Design review: a 73-residue minibinder against a Chloroflexota M10 metallopeptidase domain

The target is the peptidase M10 metallopeptidase domain-containing protein from a Chloroflexota bacterium.

Target sequence: MLLVAMATATFLPGPGRHTRDYAYSGCRWPSGQIPYTDDTGRYGRATAAAARRWSFSTPAVQLHAMAAAAWTVTTANLGPTQVYGLTHWTCDRGRFVSVISYYNTYYTDGFTFEQRVSLMTHEMGHGLGLSHGTAPERCPVPIMTPNFSDTWGRCHEAWPQAADIEGVVLLYGGAGG
Starting binder sequence: MMTDKEFIEFEKKLQEAAIEYSKEHGKSSQMSLHFKVDENPSPEEYLEILLMVFEDTEEKEKFIEVFDKVLKK

Predicted structure:
């Protein structure tokens, strides 16, 4: 507890660091008050729901829509790539310079609302600085599980789970969290 | 075809290499993570998808250099 939960957590965890069912990409925002730009058109309600699910899961982060933020959520038709969503970022000395999170509309145009929320809740975890961890065999699984067949197909996850929340709290929930 | 463990380890190595490249050259790093349907892509498929979303040629070339170093290991 003292080694991990104390305010000394000012160090940015490196990529692939696994302390449980979560991992870090090596980047984060400077604070847990995080704006994003919604450039998703008809996906806007799902995008807002995903942001609210992170914000409701822990006081360590609050995600809010804003024009011209460094984090953009958008759509693109990336074709039959076997990828439902993708988050791309630029990182400088452990801090995000920019983040873009995508729905792949090749697939997601056929999704239900809740499936779109599940996908973007996962992608927003990347936008917070989480990477992938190995899925447990039994449900629930972390929303940051790397494949949709486990998150939605097997477990119908659309909310951050305990491991996801722990990861975010350790990144953002320092002295003020 | 990578197992789930191999895929996560591949992603970890790639993220680490991008950060090391950034430090060596005094520049920012770029990276992406995929939410895949089920099966893990080959390394070549992974690269194809990443390059679709890169914003400029210089960043693509930097990333290809990083990617090649990871594959050689």
């Amino acid at each position: 507890m003292l080694l991990v939960a104390m305010a000394t957590a000012t160090f940015l965890p490196g990529p692939g660091r696994h302390t449980r069912d979560y991992a870090y990409s090596g980047c984060r925002w400077p604070s847990g008050q995080i704006p994003y730009t919604d450039d998703t058109g008809r996906y806007g309600r799902a995008t807002a729901a995903a942001a609210r699910r992170w914000s409701f899961s822990t006081p360590a982060v609050q995600l809010h829509a804003m024009a011209a933020a460094a984090w953009t959520v958008t759509t693109a038709n990336l074709g039959p790539t076997q990828v439902y969503g993708l988050t791309h970022w630029t990182c400088d000395r452990g801090r995000f310079v920019s983040v873009i999170s995508y729905y792949n509309t090749y697939y997601t145009d056929g999704f239900t609302f809740e499936q779109r929320v599940s996908l973007m809740t996962h992608e927003m975890g990347h936008g917070l600085g989480l990477s992938h961890g190995t899925a447990p065999e039994r449900c629930p699984v972390p929303i940051m599980t790397p494949n949709f067949s486990d998150t939605w197909g097997r477990c119908h996850e659309a909310w951050p789970q305990a491991a996801d929340i722990e990861g975010v709290v350790l990144l953002y929930g320092g002295a003020g969290g | 075809m990578m197992t789930d463990k191999e895929f996560i380890e591949f992603e970890k190595k790639l993220q680490e290499a991008a950060i090391e490249y950034s430090k060596e050259h005094g520049k920012s790093s770029q990276m992406s993570l995929h939410f895949k349907v089920d099966e893990n892509p080959s390394p070549e498929e992974y690269l194809e998808i990443l390059l679709m979303v890169f914003e400029d040629t210089e960043e693509k070339e930097k990333f290809i250099e990083v990617f090649d170093k990871v594959l050689k290991k």

Every structure and every outcome described below is a model's prediction, not a laboratory measurement.

The first variant carried two swaps in helix 1 of the binder, I to M at position 8 and E to D at position 16, and it was predicted to bind far less strongly than the starting design, which stayed the incumbent. I8 had rested against the target's G133 and T134; M8 kept both and added H132. Position 16 had no lasting contact before or after. The modelled pose shifted, and the binder's first strand lost links to the target's C91, D92 and H88. The contacts don't show which swap was responsible, or whether those losses drove the drop.

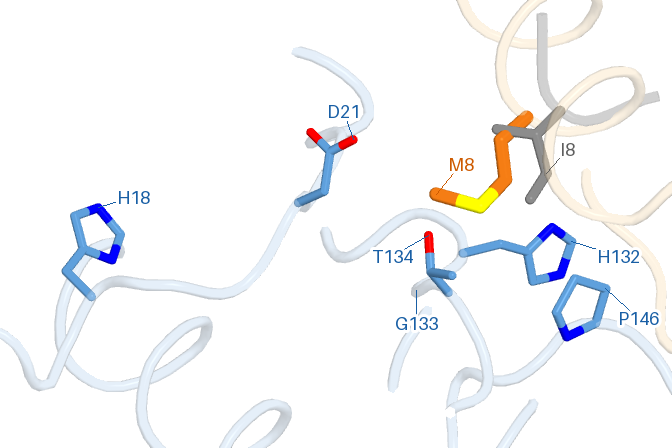
Close-up of I8M, old side chain in gray and new one in orange, with target residues H132, G133, T134 and P146 in blue. Dashes in these pictures mark polar contacts in a single prediction; only those that persist from model to model count as bonds in the text.

Next came H to Y at position 34, in strand 1, with N to F at position 40, in the loop after it. Relative to the incumbent, predicted affinity was raised, and this variant became the new incumbent. H34 had touched the target's V83 and L86. Y34 settled among G85, L119, H122, P146, N147 and F148, with a hydrogen bond to T151, taking over much of the surface that the binder's F35 had covered. F40 gained packing against P146 and N147, where N40 had touched nothing. A likely reason is the added aromatic surface, though the two swaps can't be separated. The pose shifted here too, with the same strand links to C91, D92 and H88 lost, so those losses alone don't doom a design.

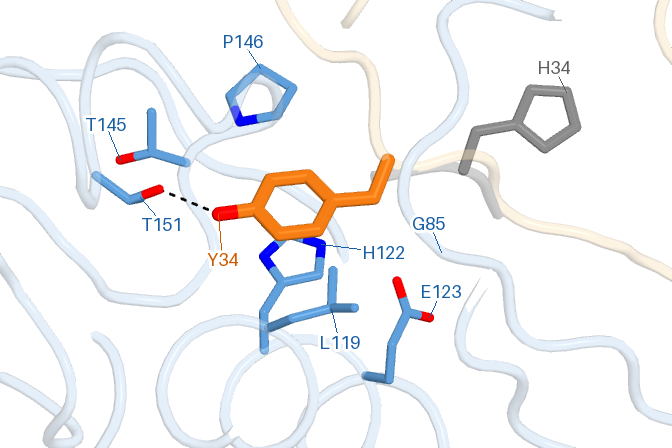
Close-up of H34Y, with target residues G85, L119, H122, P146 and T151.

The next entry paired E to R at position 11, in helix 1, with Y to I at position 34: a large predicted regression from the incumbent, which was kept. E11 had bonded to and packed against the target's H132; R11 bonded to S131 instead. I34 kept only a contact with V83, giving up the bond to T151 and the packing around L119, H122 and P146. Isoleucine is smaller than tyrosine and has no polar group, which probably contributed, but the charge reversal at position 11 came with it and may share the blame.

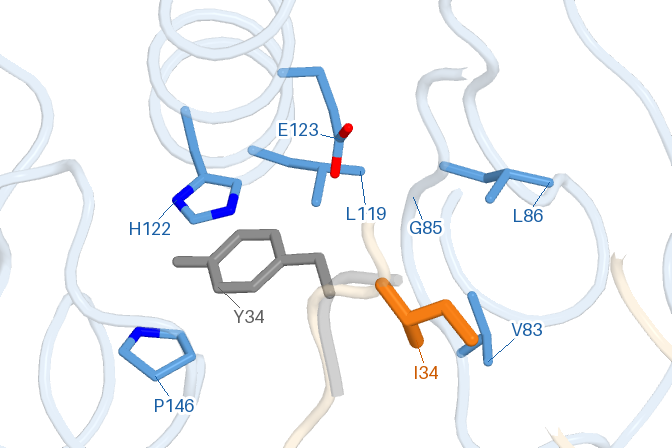
Close-up of Y34I, with target residues V83, G85, L119, H122 and P146.

F to I at position 7, in helix 1, together with F to H at position 63, in helix 3, appeared to have no effect on predicted binding, and the incumbent stood. F7 had packed against the target's P146, and I7 kept only a trace of that contact. F63 had grazed H88, and H63 lost even that. Both aromatic side chains were probably marginal to the interface, since little was lost with them.

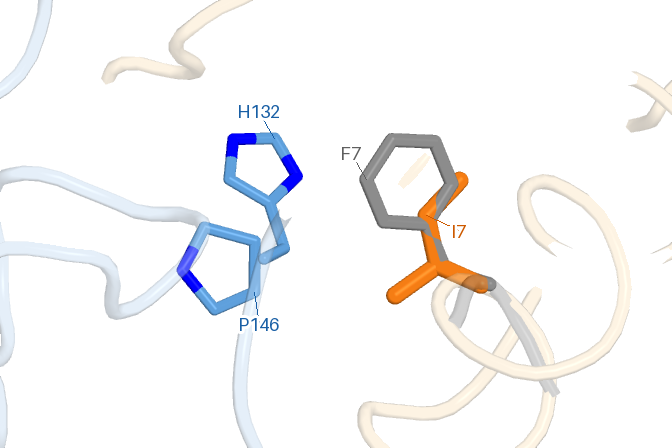
Close-up of F7I, with target residues H132 and P146.

With K to S at position 36, in the loop after strand 1, and F to I at position 54, in the loop after helix 2, predicted binding was flat against the incumbent, which was retained. Position 36 kept its backbone hydrogen bonds to the target's Q82 and S149, and S36 added side-chain bonds to Q82 while still touching Y84. I54 lost the packing against H88 that F54 had made. The preserved backbone pairing may explain why position 36 tolerated so short a side chain.

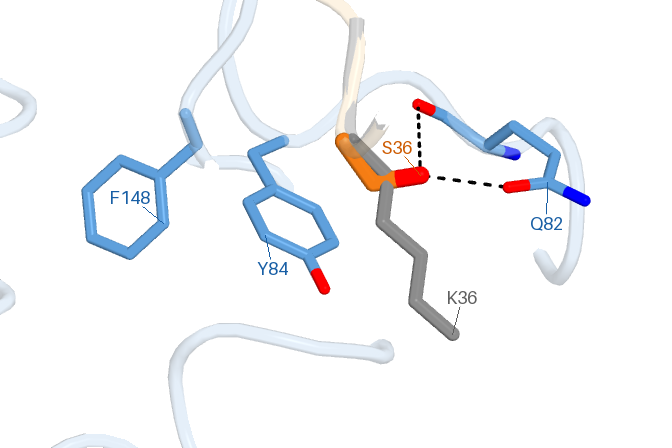
Close-up of K36S, with target residues Q82, Y84 and F148.

When Q to D at position 15, in helix 1, and S to V at position 28, at the start of strand 1, were applied together, contact with the target was predicted to strengthen, and the variant became the new incumbent. Q15 had bonded to the backbone of the target's Y24 and S25. D15 still lay against S25 but bonded to S131 instead. V28 kept the backbone pairing with C91 and showed no new side-chain contact. Nearby, I19 gained packing against G26. The shorter, charged side chain at position 15 may suit S131, but the contacts don't say how much V28 contributed.

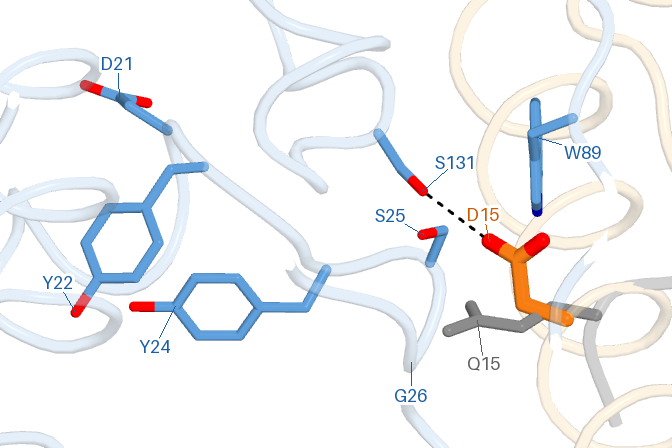
Close-up of Q15D, with target residues Y24, S25, G26 and S131.

Binding was then assessed for a variant with Q to D at position 30 and S to W at position 32, both in strand 1; it was predicted to bind less strongly than the incumbent, which remained in place. D30 held the same contacts with the target's W89 as Q30 had. W32 kept the strand pairing with T87 and the packing against W89 and H126, and added S131, but lost the hydrogen bond S32 had made to H126. Trading a small polar side chain for a bulky, mostly nonpolar one probably hurt, although a new negative charge at position 30 can't be excluded as a cause.

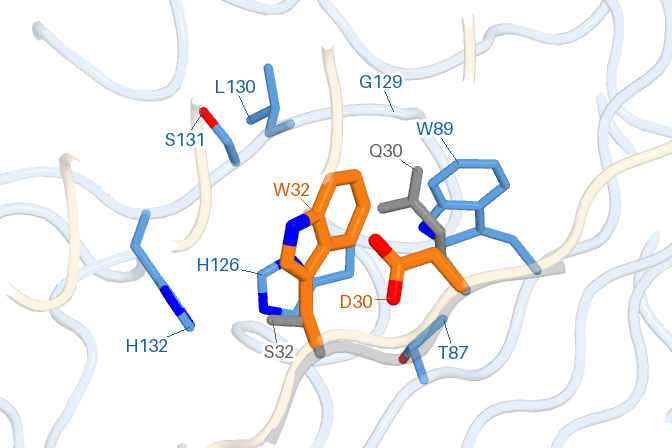
Close-up of S32W and Q30D, with target residues T87, W89, H126 and S131.

Consider S to N at position 22, at the end of helix 1, with L to M at position 33, in strand 1. Relative to the incumbent, predicted affinity was neither raised nor lowered, and nothing was carried forward. S22 had bonded to the backbone of the target's R93; N22 lost that bond and only grazed C91. M33 held the same two contacts as L33, V83 and L86. Both side chains at position 33 are nonpolar and similar in size, which fits the unchanged result there.

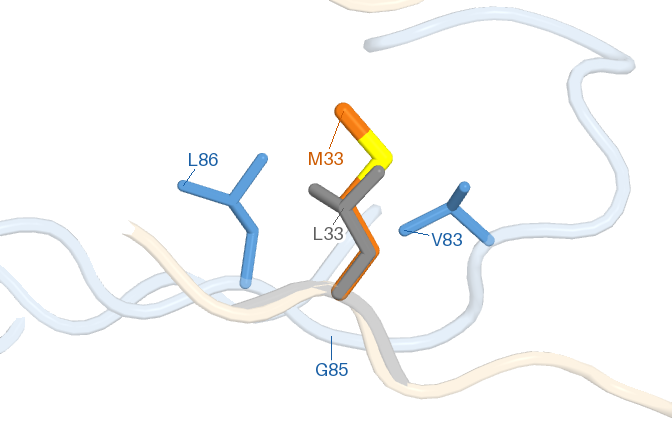
Close-up of L33M, with target residues V83, G85 and L86.

F to N at position 35, at the end of strand 1, and F to W at position 40 together made a predicted regression from the incumbent, which was kept. N35 preserved the backbone pairing with the target's F148 but moved its side-chain contact from V83 to Q82. W40 packed against P146 and N147 just as F40 had. Putting a polar side chain in place of a large nonpolar one at position 35 is the likelier cause, but the swap at position 40 was never separated from it.

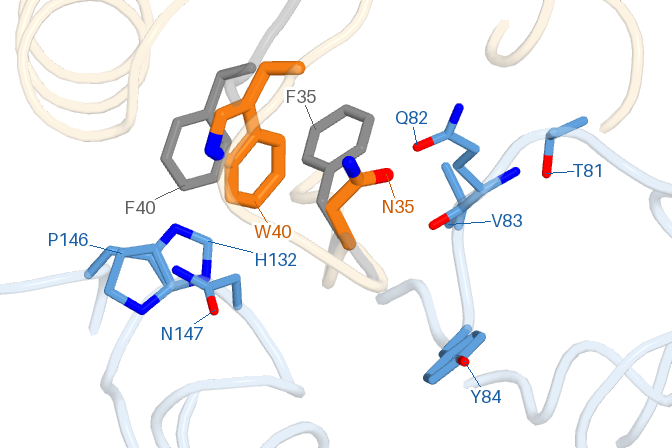
Close-up of F35N and F40W, with target residues Q82, V83, P146 and N147.

F to I at position 40, paired with F to G at position 54, appeared to impair predicted binding severely, and the incumbent was untouched. I40 kept only a slight contact with the target's P146 and lost N147. G54 lost the packing against H88, but I54 had lost it earlier without a predicted penalty. That points toward position 40, where a flat aromatic gave way to a smaller side chain, though glycine's effect on the loop may also have mattered.

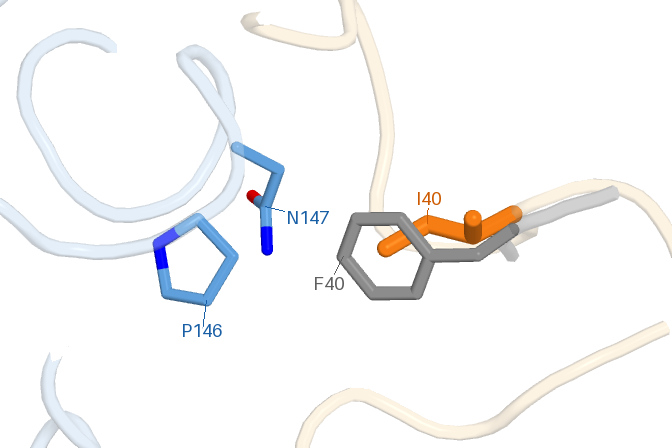
Close-up of F40I, with target residues P146 and N147.

With F to L at position 7 and L to I at position 33, predicted binding was flat against the incumbent, which held its place. L7 still packed against the target's P146. I33 kept V83, lost L86 and gained a hydrogen bond from its backbone to H132. All the side chains exchanged here were nonpolar, and that shared character was probably enough at both positions.

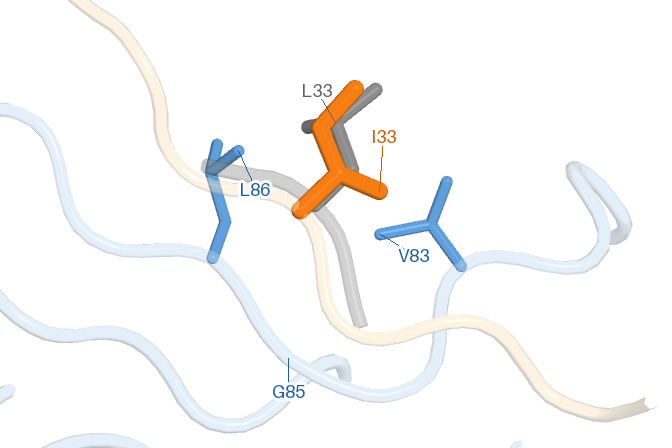
Close-up of L33I, with target residues V83, G85 and L86.

When G to L at position 26, in the loop before strand 1, and K to F at position 36 were applied, contact with the target was predicted to weaken greatly, so neither swap was kept. L26 touched the target's C91, D92 and R93 only lightly, little more than G26 had. F36 packed against Y84, F148 and S149, but lost the backbone pairing with S149 that both K36 and S36 had held. That lost pairing may be part of the cost; a bulky side chain replacing glycine in a tight loop may be another.

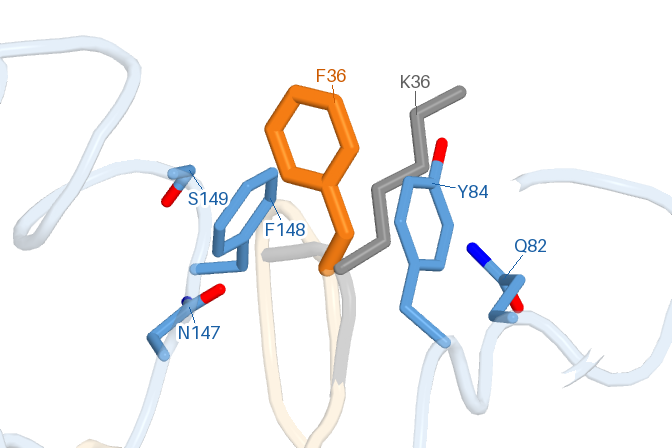
Close-up of K36F, with target residues Q82, Y84, F148 and S149.

The variant with Q to W at position 30 and S to T at position 32 was predicted to bind less strongly than the incumbent, which stayed. W30 showed the same contacts with the target's W89 as Q30. T32 kept the pairing with T87 and the packing against H126, but lost both W89 and the hydrogen bond to H126. W32 had also lost that bond, so it is a plausible common factor, with the caveat that position 30 changed both times.

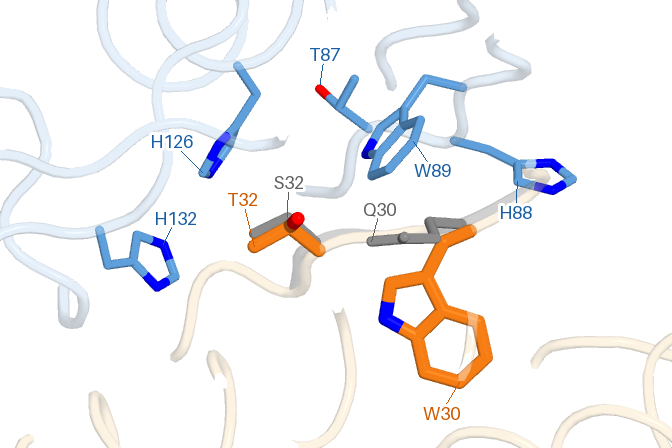
Close-up of S32T and Q30W, with target residues T87, W89 and H126.

I to V at position 8, in helix 1, came with V to F at position 53, in helix 2. Relative to the incumbent, predicted affinity was raised, and this variant became the new incumbent. V8 kept the target's P146, gave up T134, and gained H132 and G133. F53 kept L86 and reached L78 as well. The larger aromatic at position 53 probably helped by covering more nonpolar surface, but the share owed to V8 is unknown.

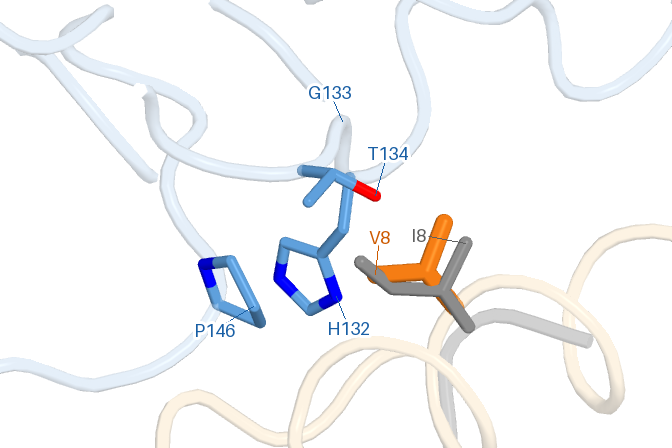
Close-up of I8V, with target residues H132, G133, T134 and P146.

K to R at position 12, in helix 1, and M to I at position 31, in strand 1, gave no predicted change from the incumbent, which was retained. R12 picked up a contact with the target's H18 where K12 had none. I31 kept H88 and added L86. S22 lost its bond to the backbone of R93. The swap at position 12 preserved charge and the one at position 31 preserved nonpolar character, consistent with a level result.

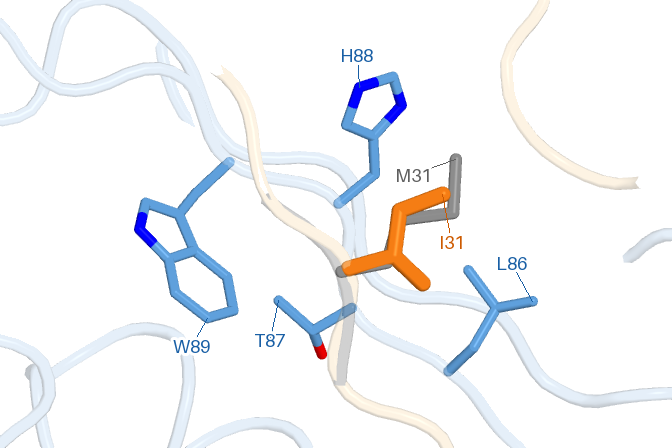
Close-up of M31I, with target residues L86, H88 and W89.

F to V at position 35 and F to L at position 40 appeared to impair predicted binding, and the incumbent stood. V35 kept the backbone pairing with the target's F148 but exchanged V83 for N147. L40 kept P146 and lost N147. Both swaps replaced an aromatic with a smaller nonpolar side chain, so lost aromatic surface is a reasonable suspect, at one position or both.

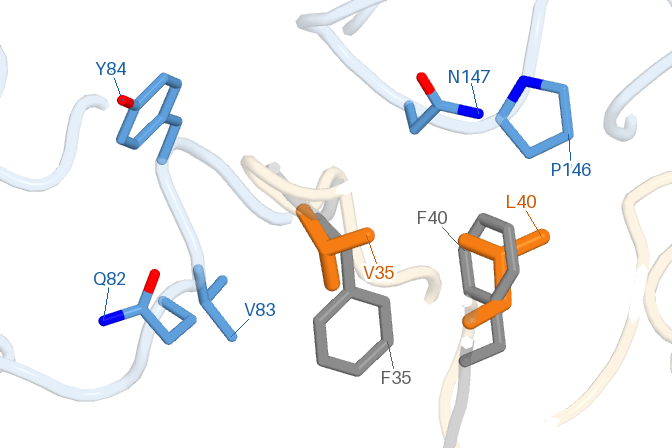
Close-up of F35V and F40L, with target residues V83, P146 and N147.

The overall best was therefore the incumbent set by the I8V and V53F variant. It carries six swaps from the start (I8V, Q15D, S28V, H34Y, N40F and V53F) and is predicted to bind far better than the starting design, with a confidently modelled interface.

Final binder sequence: MMTDKEFVEFEKKLDEAAIEYSKEHGKVSQMSLYFKVDEFPSPEEYLEILLMFFEDTEEKEKFIEVFDKVLKK

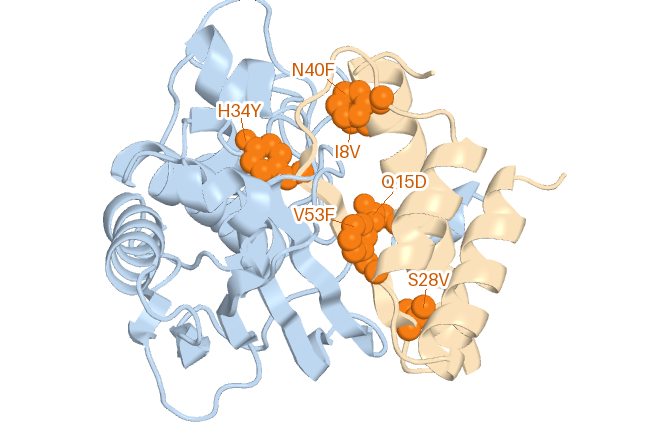
The whole final complex, target in pale blue and binder in pale orange, with the side chains that differ from the start as orange spheres.

What this target wants, as far as the predictions favor anything, is a binder strand paired along its edge from Y84 to C91, with aromatic side chains at the strand's far end. Position 34 favors tyrosine, which fills the surface around L119, H122, P146 and F148 and bonds to T151; isoleucine there came with a large predicted loss, though alongside E11R. Position 40 favors phenylalanine against P146 and N147. Isoleucine, leucine and tryptophan all appeared in weaker variants, always with a second swap. Position 35 also favors phenylalanine, since asparagine and valine both accompanied losses, each time with position 40 changed as well.

At position 32, serine is the safer choice: it bonds to H126, and both replacements lost that bond. In helix 1, aspartate at position 15 suits S131, and glutamate at position 11 suits H132. Valine at position 8 and phenylalanine at position 53 are favored as a pair, with their separate shares unresolved.

Some positions are forgiving. Position 33 accepted leucine, methionine or isoleucine, position 31 methionine or isoleucine, and position 7 phenylalanine, isoleucine or leucine. Position 36 tolerated serine, which kept its backbone pairing with S149.

The predictions advise against shrinking the aromatics at 34, 35 and 40, and against bulk at 32. They also caution against combining leucine at 26 with phenylalanine at 36, or methionine at 8 with aspartate at 16, though neither pair was untangled. One feature remains untested: the binder's D4 sits near the target's D150, and two like charges that close would be expected to repel.